# Changing a minibinder's interface with a ParB/Sulfiredoxin domain

The target was a ParB/Sulfiredoxin domain-containing protein from Burkholderia.

Target sequence: MSNIMMREVRTKVRAGDIVMHETPRAARVRDLVTAYQNEEEIPPIRIGSEKRAHWKTGPRGMEESGHGYFLADGHHRLAAFIEVFGLDAQIDVLMRRPVSQGDLTESPLTA

Starting binder sequence: MKLSDIFSVEEAEKLSRLLKSMIEILDDMIIIIEAMKDNDPEAQREVEKLEKEFGNVIRIKSEFTQYLNEQ

Co-folded model of the target and the binder:
């Protein structure tokens, strides 16, 4: 097995496959909605490498609160993107992926 | 006792960012171990342990997120 490194890979994912853990601020979301509508360049958001179960405390212990990519950065951008384009639209992301030292070509990213 | 009785908003924001960083580290560790393993049962047990820790940190962060939402 080659040496394994983590790097960010630019790709697109369905916006609805990203799990938000923070409530975005409405005023900031509104500014970003306008930016998306005006086709301004907006940096890609940052997500984790794989879809995982996300948990919360329920009456009988931990229970699943969602299933998807962890959102590392970009809660306002994601909320604004969804408002403008919908949950099924593909959003630009930087996804963390393992990369072998000897294979630096882009690999398919699948769930 | 509520989190608002223990933590200020600023403290909760700092802790929420710290928990987010812990989640990122756990995610990376799981992926690295899975990529390096060759169906090793001991590596698989460590992955399961880390996945449980990932879930616990997500849960704890969600409590801080809820507190911050109520402010």
């Amino acid at each position: 097995m080659s040496n394994i490194m983590m790097r960010e890979v630019r790709t697109k994912v369905r916006a609805g496959d990203i799990v938000m853990h923070e409530t975005p601020r409405a005023a900031r979301v509104r500014d970003l909605v306008t930016a998306y509508q005006n086709e301004e360049e907006i940096p890609p958001i940052r997500i984790g490498s794989e879809k995982r179960a996300h948990w919360k405390t329920g009456p009988r212990g931990m229970e699943e609160s969602g299933h998807g990519y962890f959102l590392a950065d970009g809660h306002h951008r994601l909320a604004a993107f969804i408002e403008v384009f919908g949950l099924d639209a593909q959003i630009d992301v930087l996804m963390r992926r393992p990369v072998s030292q000897g294979d630096l070509t882009e690999s398919p990213l699948t769930a | 006792m509520k989190l608002s009785d223990i933590f200020s908003v600023e403290e909760a924001e700092k802790l929420s960012r710290l928990l987010k960083s812990m989640i990122e580290i756990l995610d990376d560790m799981i992926i690295i171990i899975e990529a390096m393993k060759d169906n090793d049962p001991e590596a698989q047990r460590e992955v399961e342990k880390l996945e449980k820790e990932f879930g616990n940190v997500i849960r704890i962060k969600s409590e801080f997120t809820q507190y911050l939402n109520e402010q």

All structures and outcomes described here were predicted by computation rather than measured.

## 1. Mutant p.Met36Ile/p.Thr65Val

The changes p.Met36Ile/p.Thr65Val were computed to be neutral relative to the starting design. In binder helix 1, Met36 had rested against target Met1 and Ile4, whereas the shorter isoleucine only grazed Ile4. In helix 2, Val65 lacked the hydroxyl of threonine, lost a hydrogen bond to the target's His21 backbone and scarcely reached Glu22. The starting design remained the current lead.

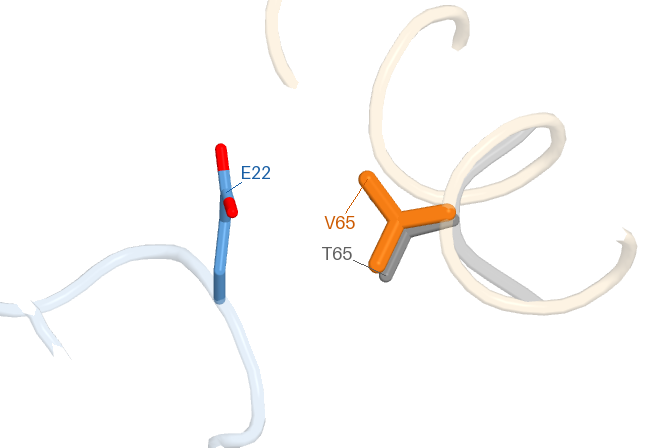
The p.Thr65Val change near target Glu22, with the old binder overlaid on the new pose (old side chain gray, new orange, target residues blue). Each close-up shows one of several predicted models, with close polar atoms joined by dashes; the text follows the consensus of the predictions, so the two can differ.

## 2. Mutant p.Ile32Met/p.Thr65Val

Combining p.Ile32Met/p.Thr65Val was computed to make no appreciable difference. In helix 1, the longer Met32 reached target Ile4 as well as Met6. Binder Val65 retained packing against target Glu22 but lost the His21 hydrogen bond. Gain and loss may have cancelled, and neither change was kept.

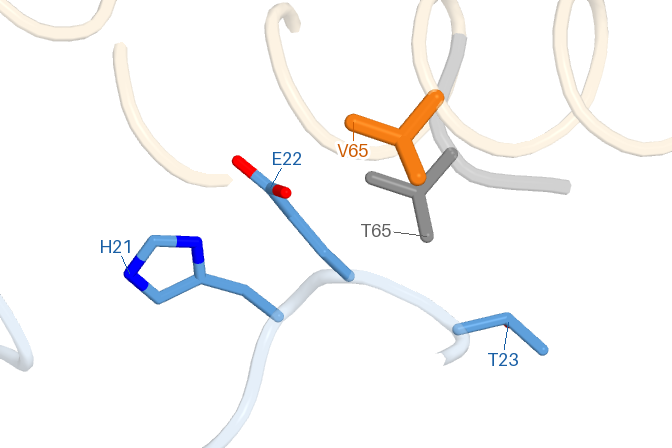
The p.Thr65Val change beside target His21, Glu22 and Thr23.

## 3. Mutant p.Asp27Arg/p.Ile32Met/p.Val47Ile/p.Arg59Lys

The mutant p.Asp27Arg/p.Ile32Met/p.Val47Ile/p.Arg59Lys was computed to be unfavorable and was discarded. Asp27 in helix 1 had hydrogen-bonded to target Ser49 and formed a salt bridge with Arg52. In helix 2, Arg59 had lain against target Lys56, Thr57 and Met62, while binder Val47 had no persistent partner. Arg27 might have repelled target Arg52, but the mutant could not be placed reliably, leaving the cause uncertain.

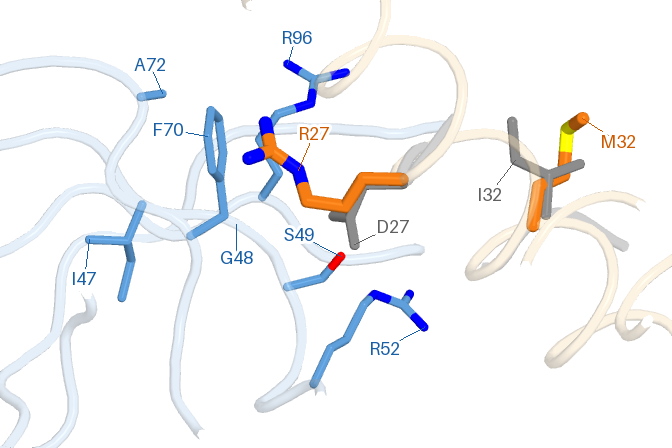
The p.Asp27Arg/p.Ile32Met changes overlaid on the earlier pose, near target Ser49, Arg52, Phe70 and Arg96.

## 4. Mutant p.Asp27Thr/p.Met36Glu

An unfavorable effect was computed for p.Asp27Thr/p.Met36Glu, so the current lead stood. Both changes lay in helix 1: threonine removed the charge paired with target Arg52, and glutamate introduced a charge where methionine had met the target's nonpolar Met1 and Ile4. Either could have mattered, but no dependable pose emerged to show new contacts.

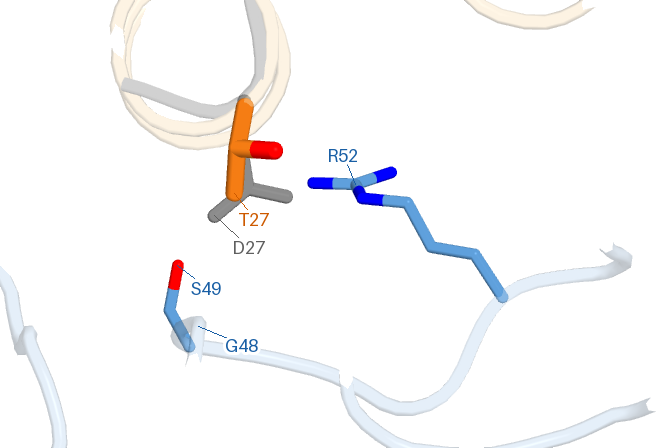
The p.Asp27Thr change overlaid on the earlier pose, with target Gly48, Ser49 and Arg52.

## 5. Mutant p.Ile32Met/p.Ile58Val

The pair p.Ile32Met/p.Ile58Val was computed to be neutral and was not retained. Ile58 in helix 2 had touched target His21, His54, Trp55 and Phe70, of which the smaller valine kept only His21. Binder Met32 still met target Met6, and binder Ala35 gained contact with target Pro98. The wider packing at position 58 appeared dispensable or readily compensated.

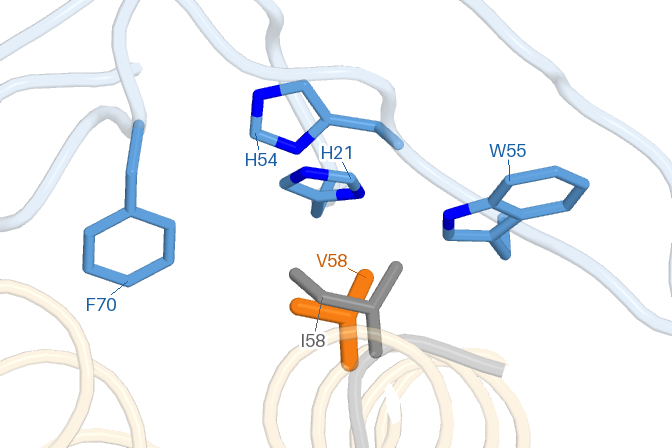
The p.Ile58Val change among target His21, His54, Trp55 and Phe70.

## 6. Mutant p.Lys20Phe/p.Asp27Leu

Introducing p.Lys20Phe/p.Asp27Leu into helix 1 was computed to be unfavorable. Binder Lys20 had hydrogen-bonded to the target's Ala72 backbone, and binder Asp27 had engaged target Ser49 and Arg52. Hydrocarbon side chains could not reproduce these polar interactions, a plausible cause, although the mutant's placement was uncertain. The starting design remained the current lead.

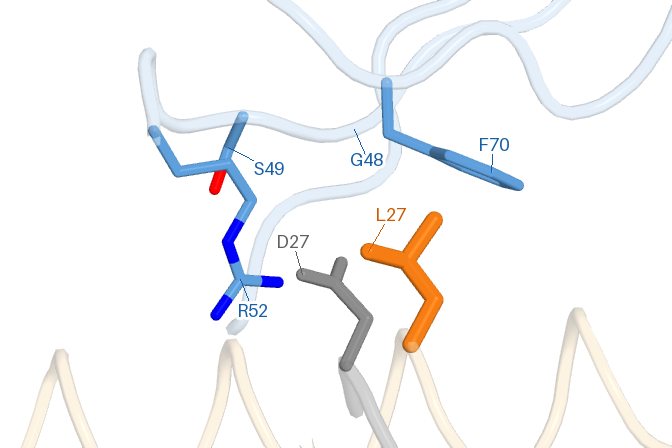
The p.Asp27Leu change with target Gly48, Ser49, Arg52 and Phe70.

## 7. Mutant p.Asp27Glu/p.Arg59Glu

The mutant p.Asp27Glu/p.Arg59Glu was computed to be favorable and became the current lead. In helix 2, Glu59 gave up target Met62 but stayed against Lys56 and Thr57, hydrogen-bonding to the latter's backbone and side chain. A carboxylate, unlike arginine's side chain, readily accepts such bonds.

In helix 1, Glu27 exchanged the links to target Ser49 and Arg52 for contact with Phe70. Binder Glu34 now paired with target Arg52, and binder Lys52 settled against target Trp55 and Met62. Neither change could be credited alone.

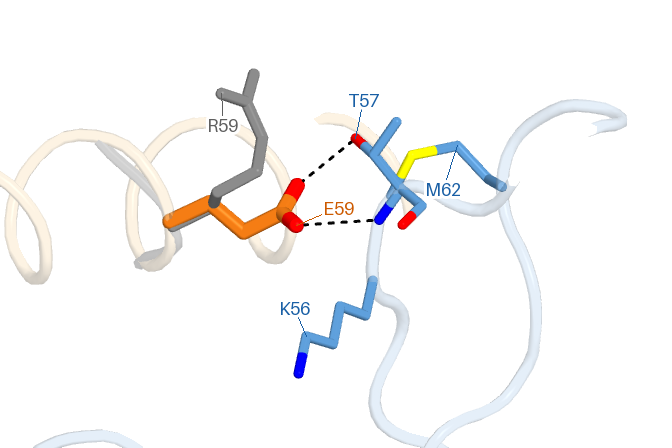
The p.Arg59Glu change beside target Lys56, Thr57 and Met62, with the old binder overlaid on the new pose.

## 8. Mutant p.Ile6Leu/p.Ala35His

A favorable effect was computed for p.Ile6Leu/p.Ala35His, and both changes were carried forward. Binder position 6, in a loop, made no lasting target contact with either side chain. In helix 1, His35 reached target Ile4, where alanine had lacked a steady partner. This added packing offered the likelier explanation, although it was not tested separately.

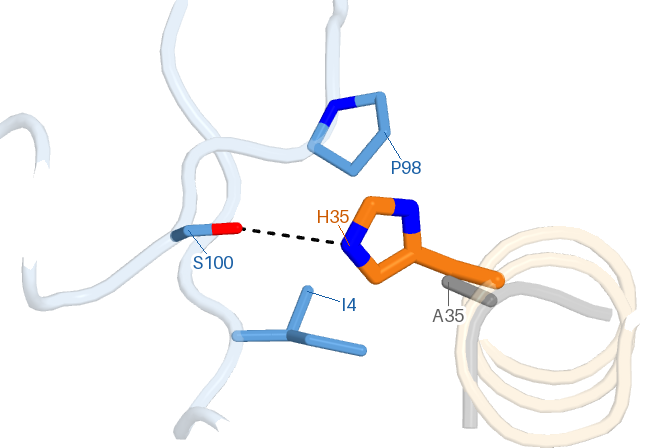
The p.Ala35His change near target Ile4, Pro98 and Ser100.

## 9. Mutant p.Ser62Arg/p.Asn69Thr

The helix 2 changes p.Ser62Arg/p.Asn69Thr were computed to be unfavorable and were dropped. Binder Arg62 preserved serine's hydrogen bond to the target's His21 backbone, and binder Thr69 touched target Arg25 as asparagine had. Binder Glu27 even gained a salt bridge with target Arg52. The contacts did not explain the result.

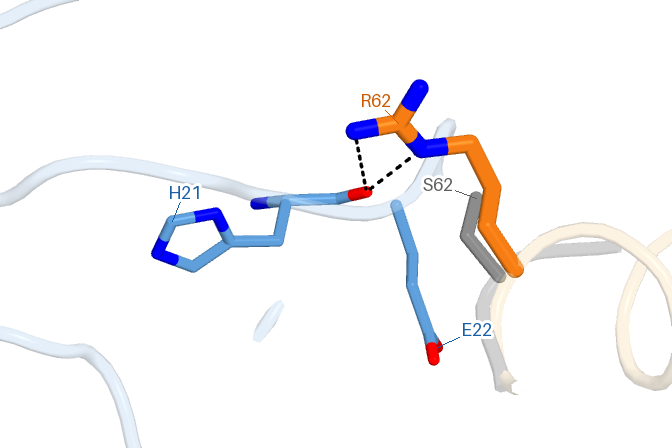
The p.Ser62Arg change beside target His21 and Glu22.

## 10. Mutant p.Lys20Arg/p.Ile31Tyr

Against the current lead, p.Lys20Arg/p.Ile31Tyr was computed to be unfavorable. In helix 1, Arg20 behaved like lysine, pairing with target Asp73 close to the positive Arg46. Binder Tyr31 kept isoleucine's contacts with target Met6 and Pro98 and added Ser49 and Glu50. Broader contact thus brought no overall benefit, perhaps because the ring fitted poorly, and neither change was kept.

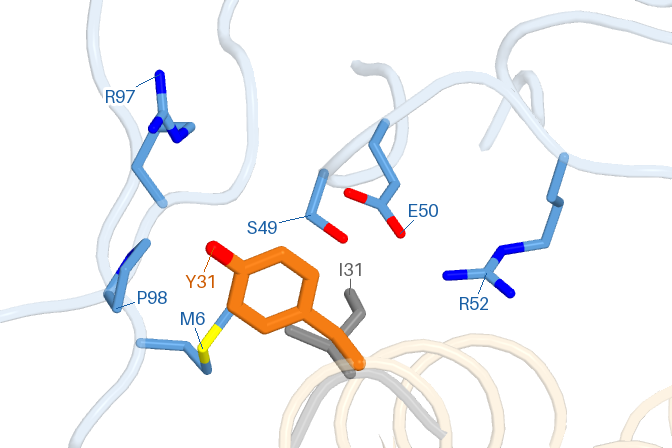
The p.Ile31Tyr change among target Met6, Ser49, Glu50 and Pro98.

## 11. Mutant p.His35Tyr/p.Lys52Phe

The combination p.His35Tyr/p.Lys52Phe was computed to be strongly unfavorable and was set aside. Tyr35 in helix 1 retained target Ile4, added Pro98 and hydrogen-bonded to Asp103. Phe52 in helix 2 kept target Trp55 but lost Met62. Binder Ile32 also left target Ile4, and binder Ser62 lost its bond to target His21. These scattered losses may have outweighed the local gains.

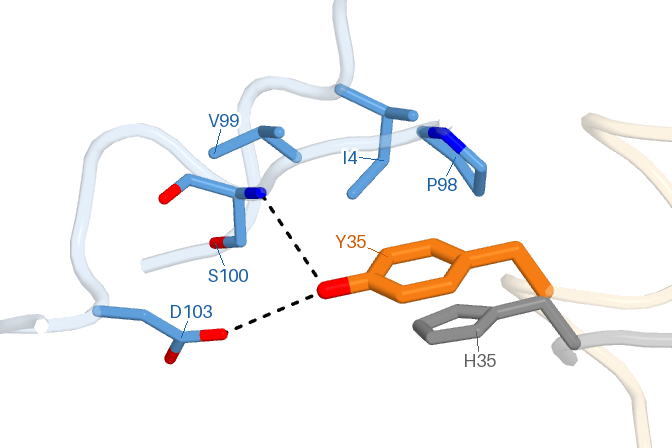
The p.His35Tyr change with target Ile4, Pro98 and Asp103.

## 12. Mutant p.Met36Tyr/p.Lys52Gln

For p.Met36Tyr/p.Lys52Gln, the effect was computed to be unfavorable, leaving the current lead in place. Tyr36 in helix 1 traded target Ile4 for Met5, Gln101, Leu104 and a hydrogen bond to the Val99 backbone. The shorter Gln52 in helix 2 held neither target Trp55 nor Met62. Binder Ile32 and Ser62 lost the same contacts as in mutant 11, suggesting that binder Lys52 helped seat the helices.

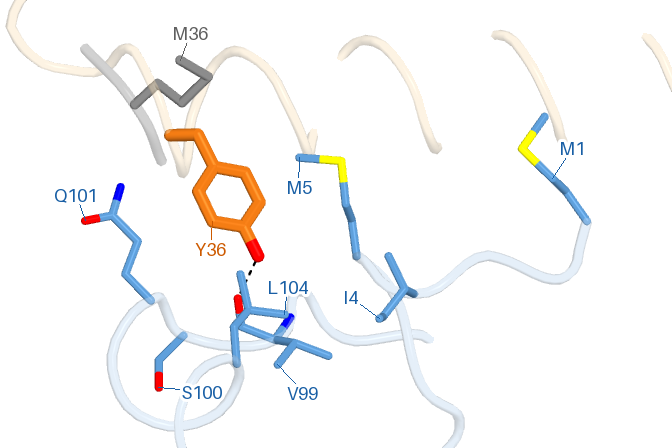
The p.Met36Tyr change near target Ile4, Met5, Val99, Gln101 and Leu104.

## 13. Mutant p.Asn56Met/p.Glu59Arg

A strongly unfavorable effect was computed for p.Asn56Met/p.Glu59Arg, which was discarded. In helix 2, Asn56 had only brushed target Thr57 and Met62, whereas binder Glu59 had hydrogen-bonded to Thr57. Neither replacement made lasting contact, and binder Lys52 and Ser62 lost their interactions too. Arg59 had touched this surface in the starting design, so the penalty more likely reflected losing glutamate's bonds than a lack of room.

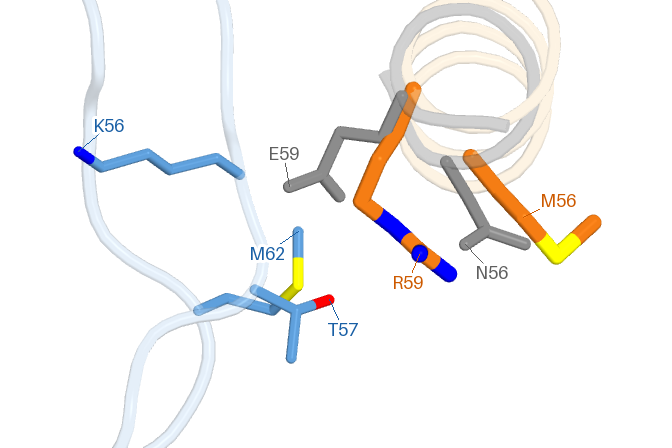
The p.Asn56Met/p.Glu59Arg changes with target Lys56, Thr57 and Met62.

## 14. Mutant p.Glu27Ser/p.Ile60Arg

The changes p.Glu27Ser/p.Ile60Arg were computed to be favorable and entered the current lead. Ser27 in helix 1 lay against target Phe70, as glutamate had, while position 60 in helix 2 had no steady target partner before or after. The contacts left the improvement unexplained, but binder position 27 evidently needed no negative charge in this background.

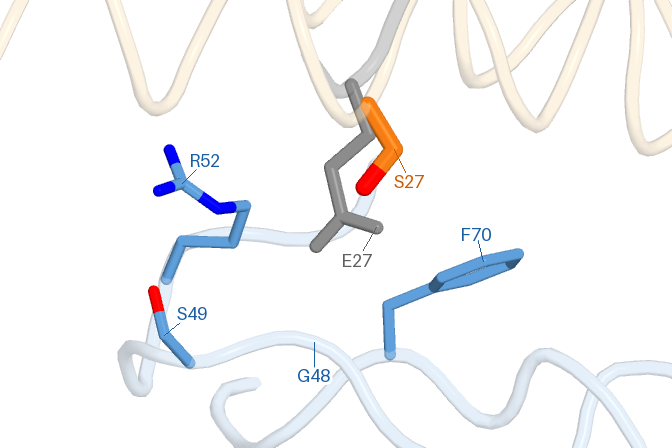
The p.Glu27Ser change near target Gly48, Ser49, Arg52 and Phe70.

## 15. Mutant p.Lys20Asn/p.Asp28Val

Making p.Lys20Asn/p.Asp28Val in helix 1 was computed to be highly unfavorable. Binder Lys20 and Asp28 had formed salt bridges with target Asp73 and Arg96, respectively. Asparagine found no stable partner, and valine kept only target Met6. The binder shifted, its Glu24 pairing with target Arg46 and Arg96 while its Ile23, Ile31 and Met36 lost packing contacts. The original bridges probably held the helix in register, and the current lead retained them.

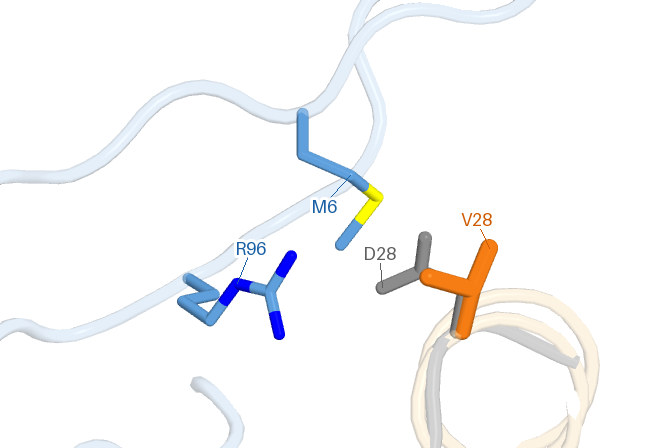
The p.Asp28Val change beside target Met6 and Arg96, with the old binder overlaid on the new pose.

## 16. Mutant p.Ile31Gln/p.Ile32Met/p.Val57Leu/p.Ile58Leu

Together, p.Ile31Gln/p.Ile32Met/p.Val57Leu/p.Ile58Leu were computed to be favorable and were kept. Gln31 in helix 1 preserved packing against target Met6 and Pro98 while adding hydrogen bonds to the backbone and side chain of Ser49. Binder Met32 retained target Ile4 and Met6. In helix 2, Leu57, like valine, made no steady contact, and Leu58 kept target His21 but lost Phe70. Glutamine's amide was a plausible source of the gain, though no mutant isolated it.

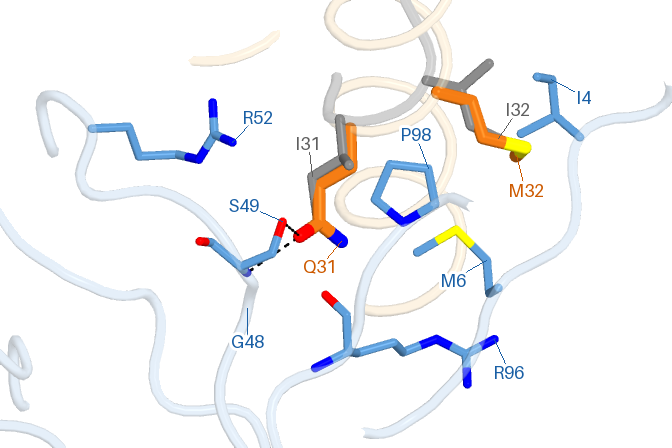
The p.Ile31Gln/p.Ile32Met changes among target Ile4, Met6, Ser49 and Pro98.

## The final design and the target's preferences

Mutant 16 was the best design overall, computed to be far more favorable than the start, with a confidently predicted interface.

Final binder sequence: MKLSDLFSVEEAEKLSRLLKSMIEILSDMIQMIEHMKDNDPEAQREVEKLEKEFGNLLERKSEFTQYLNEQ

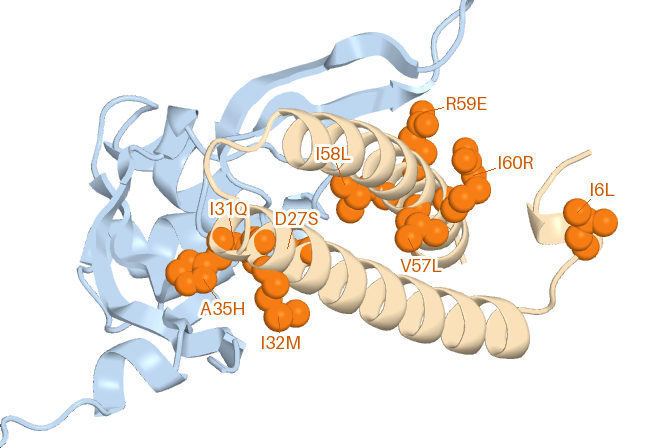
The whole final complex, with the target pale blue, the binder pale orange and side chains that differ from the start as orange spheres.

Along helix 1, the predictions favored complementary charges: binder Lys20, Asp28 and Glu34 opposite target Asp73, Arg96 and Arg52. Binder Gln31, Met32, His35 and Met36 covered the target's nonpolar Ile4, Met6 and Pro98, with the glutamine and histidine also hydrogen-bonding to target Ser49 and Ser100. Target Phe70 was met by the binder's hydrophobic Ile23 and Phe54 and small Ser27.

Along helix 2, they favored a hydrogen-bond acceptor, Glu59, facing target Thr57, and the long binder Lys52 across target Trp55 and Met62. Binder Glu51 and Lys61 paired with target Arg52 and Glu22, while position 58 accepted several aliphatic side chains against target His21.

The predictions argued against neutralizing binder positions 20 and 28 together, restoring Arg59, replacing Lys52, or placing arginine, threonine or leucine at position 27, although each lesson came from combined changes. Mutants with tyrosine at 31, 35 or 36 gained local contacts yet fared worse. The favored designs instead added polar bonds while largely preserving the existing packing.